Student: What surface does this antibody Fv cover?

Tutor: A largely hydrophobic patch of helices and loops, edged with charged residues, on a Pseudomonadaceae protein containing a water stress and hypersensitive response domain. All structures and binding effects here are computed, not measured.

Student: I number each chain sequentially. The target is: MLCHAPIRRISRAVVLLGLLSSLAGCSTWFSGDFQDPRVQLTDVEIIKARLLEQQFMLRFRIDNPNERSLPVRGLIYTVHLNDVELASGESSGWTTVPAHGSDYYEVPIHTNLWRHMKYIVRLLEKPDRPIAYRLEGELKTGMLLGRRVHIATNGEIIPGNFIPE

The starting antibody is: VH: EVKLLESGGGLVKPGGSLKLSCTASGIILYYSFMSWVRQIPEKRLEWVASIFGDITNDYPDSVAGRFTISRDNVRNILYLQMSSLRSEDTALYYCARLLELPYWGQGTLVTVSS VL: DIVMTQAAFSNPVTLGTSASISCRSTKSVSPSDDNTFFYWYLQKPGQSPQLLIYQISNRASGVPNRFSSSGSGTDFTLRISRVEAEDVGVYYCAQLYNGRETFGGGTKLEIK

Computed backbone of the complex, before any changes:
């Protein structure tokens, strides 16, 4: 298993937060000497949870197998439930991952559940039916000639499994 | 098949507190957009609170800081905690599921009087 | 803030004839809007509000087809063809937007 679910207790939240807790992905580069970093989502923190505005902090661990340090300049991402895009955005935070080392990269995301409420409630009327989720993104790496490392994960959530006590 | 039954209303003095309950069957409250709406007798309806999942909406100014909506997911019961009650809070309080096909309970009467 | 305006009384009608009830909103509502919901309710004496119309023009289950509704932008009309005695009550328009519900003041249906 290349990816682990977070061990931490996930705060009780709407279905969207449950989807984000189980993600991992990697992509292929065409750079003869470059090895793709390993990128794993390790934590999801709820910063704000109002009906019209949700803010989350995604924490990724980035493992750099290369002999040179790896600048990370941003992340472009999308999140889907089935075929509906719930969120998309771009983070431009900067960090540098040491050669043969690891570092964390935090990405804030913003959503507005009200825009999708009709769709979400219709899905939840059938709590025993699976909902497919998909997180896709491109991690921007490099200094002068940037590379983009594709990340992707998908899965299913059965809504009835996420009713907190 | 949806049933919503409110309870917990009654007579209370100004400054007092009450907790209203709404027992639901035929729906899962955690996955429903639920609200409390009140009606002063023979007058207009006024929305007072909404909840969906773990998220509450901002309250209208008339009740903000005094009312709190909450839910017991195991028992499938919606609550409205009311505090610092005023005479203008006297109303019939309805539990309702909203969005595409709203459904309303029968209401529970709250009377705030000296 | 959204304001929904209705006249307090309908024009009086004879049983078996038609009635119209108007609602005006300060916020525009369109059938293509994804995040606004518009309703008509009937509250019969001693009862809770019951849903008649959802999303501008769709009849709720069990509502007779003599009830119809139309409108766009800021103006909406509920029409009742062949008014019956059981139609007596107060008719409310309502709008749900950004998680908040706003109601008209209600229009009492009067029969001559």
């Amino acid at each position: 298993m290349l990816c682990h679910a977070p061990i931490r207790r996930i705060s009780r939240a709407v279905v969207l937060l449950g989807l984000l807790s189980s993600l991992a992905g990697c992509s292929t580069w065409f750079s003869g000497d470059f090895q793709d970093p390993r990128v794993q989502l390790t934590d999801v923190e709820i910063i704000k949870a109002r009906l019209l505005e949700q803010q989350f902090m995604l924490r990724f661990r980035i493992d750099n197998p290369n002999e040179r340090s790896l600048p990370v300049r941003g992340l472009i991402y999308t999140v889907h439930l089935n075929d509906v895009e719930l969120a998309s955005g771009e983070s431009s935070g900067w960090t540098t991952v040491p050669a043969h080392g690891s570092d964390y990269y935090e990405v804030p995301i913003h959503t507005n559940l009200w825009r999708h409420m009709k769709y979400i409630v219709r899905l939840l009327e059938k709590p025993d039916r699976p909902i497919a989720y998909r997180l896709e993104g491109e991690l921007k790496t490099g200094m002068l000639l940037g590379r983009r490392v594709h990340i992707a994960t998908n899965g299913e959530i059965i809504p009835g499994n996420f009713i907190p006590e | 098949e949806v049933k919503l039954l409110e309870s917990g209303g009654g007579l209370v003095k100004p400054g007092g507190s009450l907790k209203l309950s709404c027992t639901a069957s035929g729906i899962i409250l955690y996955y429903s957009f639920m609200s409390w709406v009140r009606q002063i007798p023979e007058k207009r309806l006024e929305w007072v609170a909404s909840i969906f999942g773990d998220i509450t909406n901002d309250y209208p100014d008339s009740v903000a800081g005094r009312f709190t909506i909450s839910r017991d997911n195991v028992r499938n019961i919606l609550y409205l905690q009311m505090s610092s009650l005023r005479s203008e809070d006297t109303a019939l309080y309805y539990c309702a599921r909203l969005l595409e096909l709203p459904y309303w309970g029968q209401g529970t009467l709250v009377t705030v009087s000296s | 803030d959204i304001v929904m305006t209705q006249a307090a009384f309908s024009n009086p009608v004879t049983l078996g004839t038609s009635a119209s009830i108007s609602c005006r909103s300060t916020k525009s509502v369109s059938p293509s809007d994804d995040n606004t919901f518009f309703y008509w309710y009937l509250q019969k004496p001693g009862q809770s509000p019951q849903l008649l119309i959802y999303q501008i023009s769709n009849r709720a289950s069990g509502v007779p087809n003599r009830f119809s509704s139309s409108g766009s932008g800021t103006d909406f009309t509920l029409r009742i063809s062949r008014v019956e005695a059981e139609d007596v009550g107060v008719y409310y328009c309502a709008q749900l937007y950004n998680g908040r519900e706003t109601f008209g003041g209600g229009t009492k249906l009067e029969i001559k």

Is heavy-chain L101F + light-chain F37Y deleterious to binding?

Tutor: No, it is predicted to be advantageous and becomes the baseline. In CDR-L1, Y37 still rests against target W114 and K118, and its hydroxyl adds a hydrogen bond to the K118 backbone. That may be the benefit, since CDR-H3 position 101 has no steady contact before or after, but neither mutation is tested alone.

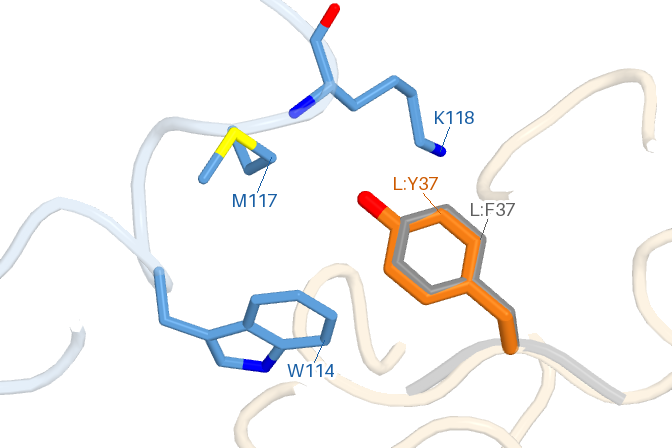
Light-chain F37Y beside target W114, M117 and K118, with the old side chain gray, the new orange and the target blue. Each close-up shows one of several predicted models, with close polar atoms joined by dashes; only those that persist from model to model count as bonds in the text.

Student: Does heavy-chain Y31H + F52Y leave binding better or worse than the baseline?

Tutor: Far worse, by prediction. In CDR-H1, Y31 touches target L124, P159 and I163, while F52 in CDR-H2 lies against a hydrophobic helical face including M117 and L124. Added polarity may suit these surfaces poorly, but the variant has no reliable pose to confirm it.

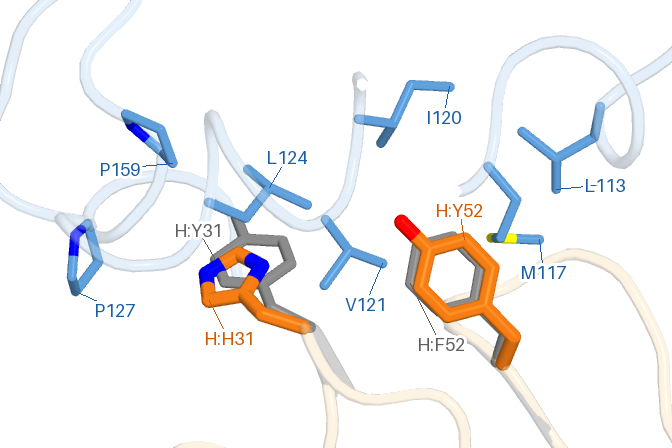
Heavy-chain Y31H + F52Y overlaid on the earlier pose, near target M117, L124 and P159.

Student: Does heavy-chain Y31L + D54F weaken or strengthen the grip?

Tutor: It strengthens the modelled grip, and both mutations are kept. L31 gives up a hydrogen bond to the target's P159 backbone but retains the nonpolar contacts. In CDR-H2, D54 only grazes target P164, whereas F54 reaches I46, A49 and F56, plausibly covering more hydrophobic surface.

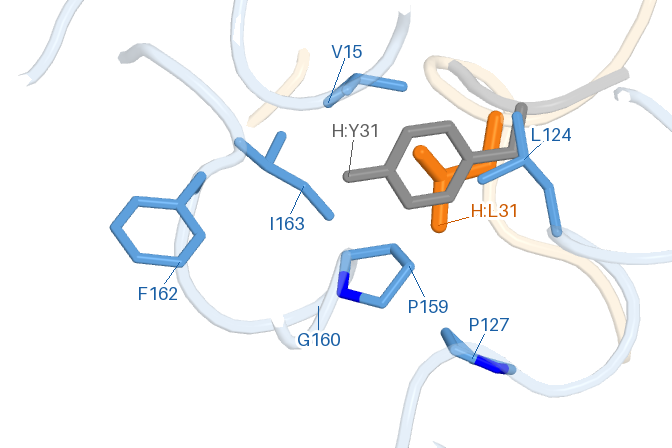
Heavy-chain Y31L among target L124, P127, P159 and I163.

Student: Does heavy-chain F33T + D58T reduce affinity?

Tutor: Yes, predicted affinity falls sharply. The step removes a CDR-H1 ring that contacts target L51, W114 and M117, and a CDR-H2 salt bridge to target R50. Either loss could matter; where the threonines would sit is uncertain.

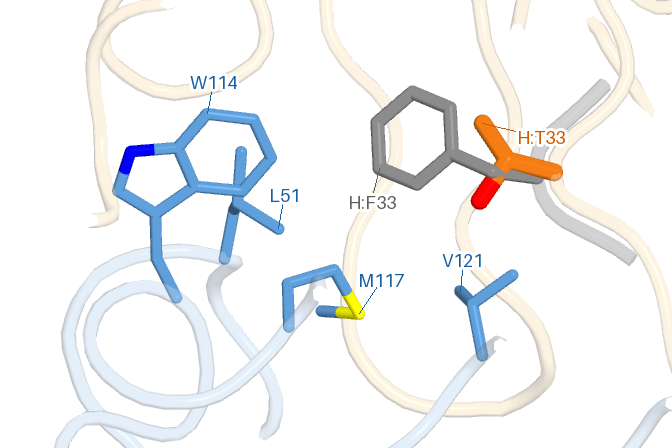
Heavy-chain F33T overlaid on the earlier pose, near target L51, W114 and M117.

Student: Is binding preserved, improved or reduced following heavy-chain Y30I + F33M?

Tutor: Greatly reduced in the prediction, with no dependable pose. In the baseline, Y30 of CDR-H1 meets target V15, I163 and P164 and hydrogen-bonds to the R12 backbone. Both replacements are hydrophobic, suggesting that aromatic shape matters at one or both positions.

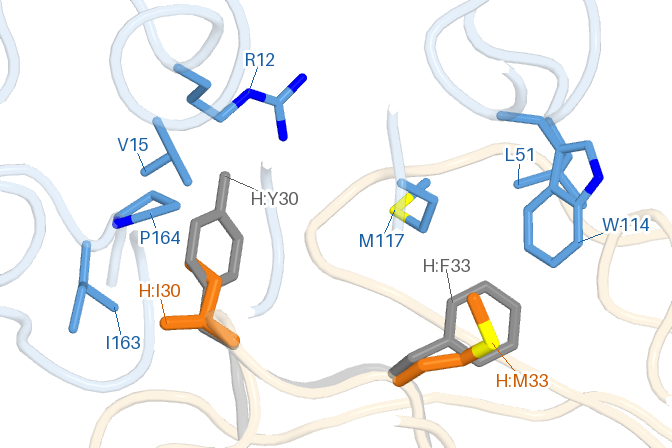
Heavy-chain Y30I + F33M overlaid on the earlier pose, near target W114, I163 and P164.

Student: Is heavy-chain F54S + L99F deleterious?

Tutor: Yes, it is predicted to be. In CDR-H3, F99 keeps leucine's contacts with target W114 and M117 and adds V121, but little S54 lets go of I46, A49 and F56. Light-chain Y37 also loses its hydrogen bond. The losses apparently outweigh the gain.

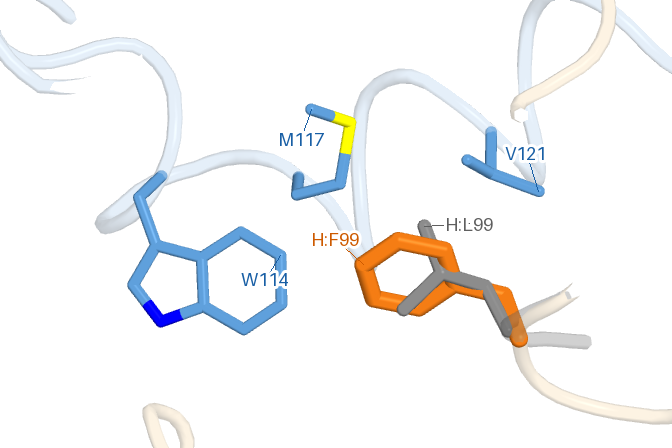
Heavy-chain L99F beside target W114, M117 and V121.

Student: Tell me whether heavy-chain L99Q + F101K leaves binding better or worse.

Tutor: Worse, as modelled. Q99 touches target V121 and hydrogen-bonds to E125 but leaves W114 and M117. F101 only brushes target E125, and K101 finds no lasting partner. The new polar bond may not repay the lost hydrophobic packing.

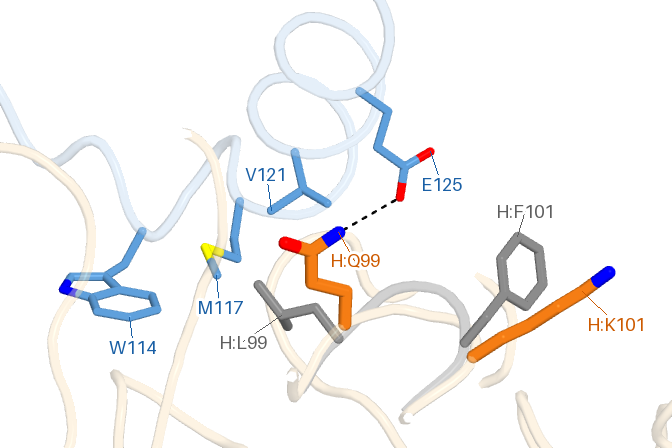
Heavy-chain L99Q + F101K near target W114, M117, V121 and E125.

Student: Does heavy-chain F52L + I55T loosen or tighten the hold?

Tutor: It loosens the predicted hold greatly. In CDR-H2, T55 retains isoleucine's contacts with target A49, L51 and Q54, but L52 keeps only M117, losing I120 and L124. CDR-H1 contacts with target P127 and I163 slip too. Leucine may be too small to replace the ring, though threonine's polarity could contribute.

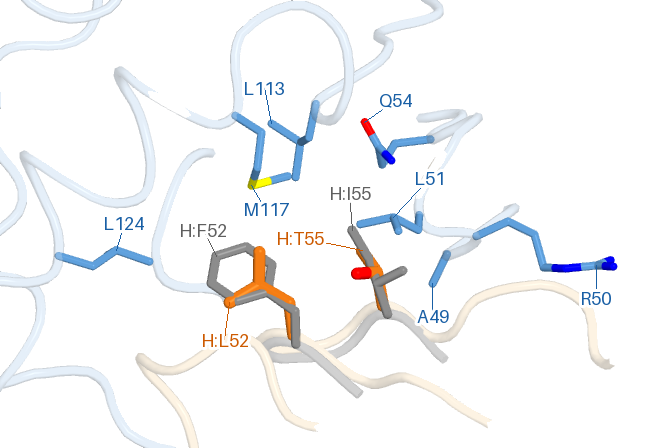
Heavy-chain F52L + I55T near target A49, L51, M117 and L124.

Student: Does heavy-chain I55L + light-chain L96N lower affinity?

Tutor: No, computed affinity rises, making this the baseline. L55 touches the same target residues, while N96 in CDR-L3 largely withdraws from target W114, so local contacts explain little. Elsewhere, heavy-chain T56 gains a hydrogen bond to the target's A49 backbone, heavy-chain R97 a salt bridge to E125, and heavy-chain F101 contact with V121. The interface may settle more favorably, even though heavy-chain F33 disengages.

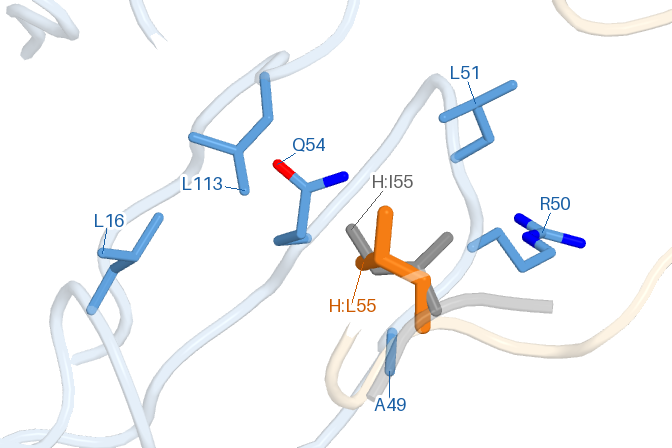
Heavy-chain I55L beside target A49, L51 and Q54.

Student: After heavy-chain F33W + F52Q, is binding preserved, improved or reduced?

Tutor: Predicted binding is much reduced, and no trustworthy pose emerges. Heavy-chain F33 now lacks steady contact, yet tryptophan might crowd the site. Glutamine is probably a poor substitute for the ring against target M117 and L124.

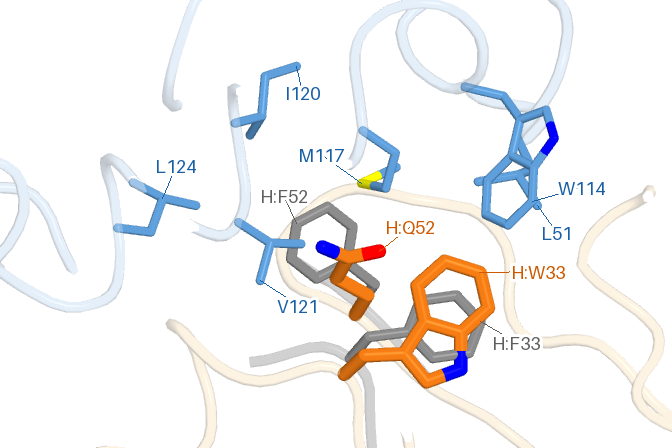
Heavy-chain F33W + F52Q overlaid on the earlier pose, near target W114, M117 and L124.

Student: Is heavy-chain L55I + light-chain N98D harmful?

Tutor: No, it is predicted to be neutral, so the baseline stays. I55 keeps leucine's partners and adds target R50. In CDR-L3, D98 loses asparagine's hydrogen bond to target W114 and most of its contact with L52. Light-chain Y97 and heavy-chain F33 pick up that tryptophan, perhaps compensating.

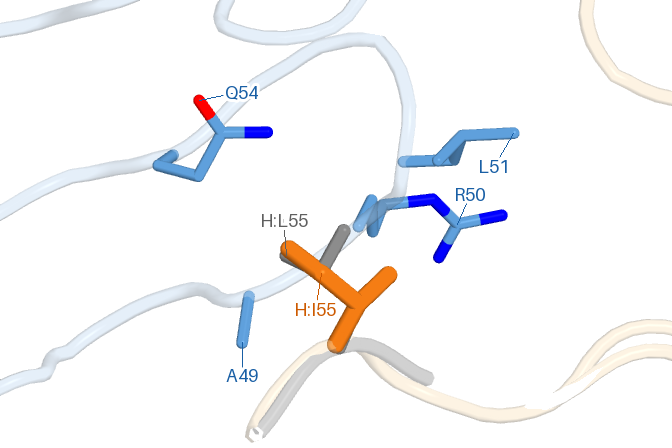
Heavy-chain L55I beside target A49, R50, L51 and Q54.

Student: Is binding better or worse with heavy-chain L55F + R97W?

Tutor: Far worse, the prediction says. F55 trades target A49 for L113, and W97 in CDR-H3 loses the salt bridge to target E125. CDR-H1 contacts with target P127, P159 and I163 also drop away. Extra bulk, lost charge or both could be responsible.

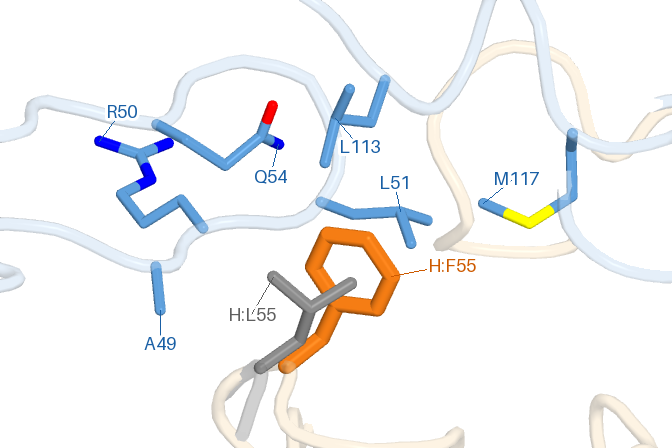
Heavy-chain L55F near target A49, L51, Q54 and L113.

Student: Does heavy-chain L55W + R97K weaken or strengthen the grip?

Tutor: It weakens the computed grip severely. W55 hydrogen-bonds to the target's L51 backbone but leaves A49 and Q54, and the same CDR-H1 contacts go. K97 stays positive yet misses target E125, so the bridge may need arginine's reach, or the bulky ring may displace the binder.

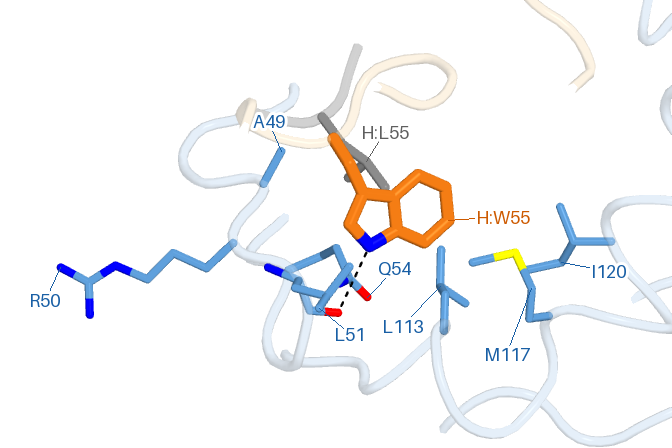
Heavy-chain L55W near target R50, L51 and L113.

Student: Does heavy-chain L31I + R97P reduce affinity?

Tutor: Yes, expected affinity drops steeply. I31, branched nearer its backbone, holds target L124 but loses P159. Proline cannot form the bridge to target E125 and may also distort CDR-H3.

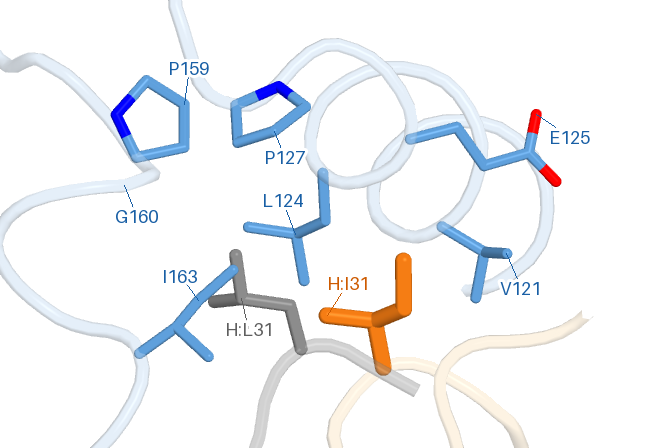
Heavy-chain L31I near target L124, P127 and P159.

Student: Is binding preserved, improved or reduced with heavy-chain L99N + F101E?

Tutor: Heavily reduced, as modelled. N99 leaves target W114 and only skims V121, while E101 forfeits the ring's contacts with target V121, R122 and E125. Nonpolar packing is lost, and that target glutamate may repel the new acid.

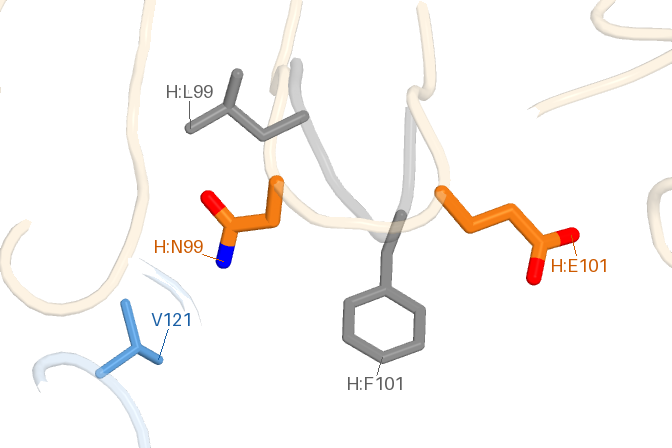
Heavy-chain L99N + F101E near target V121, with the old binder overlaid on the new pose.

Student: Is heavy-chain Y30H + L31M deleterious?

Tutor: Yes, predicted binding declines. M31 keeps target L124 and P159. H30 retains target P164 and gains a hydrogen bond to the F162 backbone, but loses I163, as does heavy-chain I28. Thinner coverage of that hydrophobic residue may be the cost.

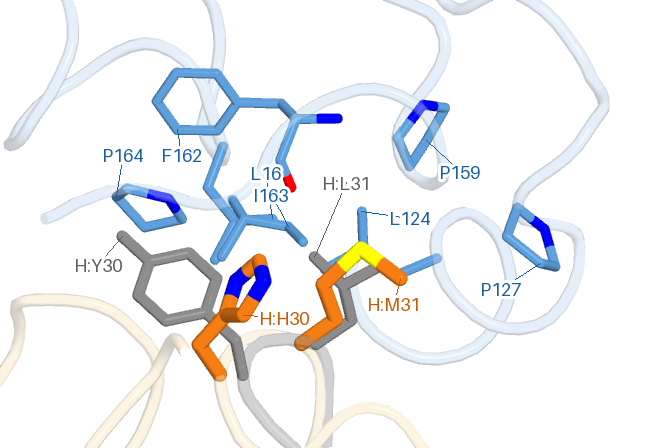
Heavy-chain Y30H + L31M near target L124, P159, F162 and I163.

Student: Which design is best overall?

Tutor: The one carrying heavy-chain Y31L + D54F + I55L + L101F and light-chain F37Y + L96N. It has a confidently modelled interface and is predicted to bind far better than the start.

Its sequence is: VH: EVKLLESGGGLVKPGGSLKLSCTASGIILYLSFMSWVRQIPEKRLEWVASIFGFLTNDYPDSVAGRFTISRDNVRNILYLQMSSLRSEDTALYYCARLLEFPYWGQGTLVTVSS VL: DIVMTQAAFSNPVTLGTSASISCRSTKSVSPSDDNTYFYWYLQKPGQSPQLLIYQISNRASGVPNRFSSSGSGTDFTLRISRVEAEDVGVYYCAQNYNGRETFGGGTKLEIK

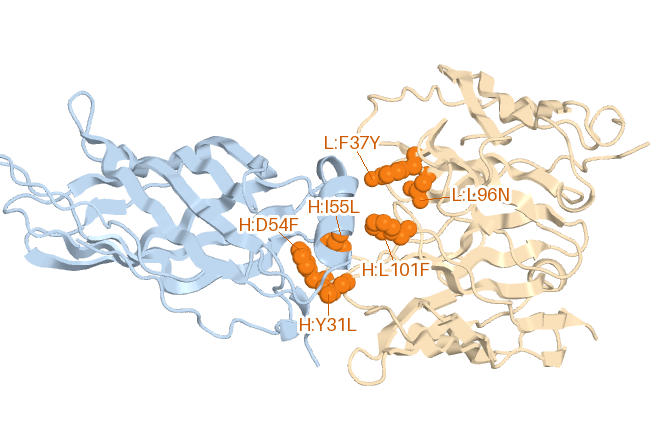
The final complex, target pale blue and binder pale orange, with changed side chains as orange spheres.

Student: What does this target want from a binder?

Tutor: Because the mutations come in pairs, individual preferences are inferences. On the heavy chain, the predictions favor fitted hydrophobic side chains: Y30 and L31 across target P159, I163 and P164, F52 against M117 and L124, and F54 against I46 and A49. They also favor leucine or isoleucine at heavy-chain 55 beside target L51, heavy-chain L99 on W114 and heavy-chain F101 on V121.

Around that core they favor polar anchors: heavy-chain R97 and E100 paired with target E125 and R122, and light-chain Y37 bonded to the target's K118 backbone. On the heavy chain, they argue against large rings at 55, polar residues at 52, 54, 99 and 101, and replacing R97 or F33, even though F33 ends without a steady contact.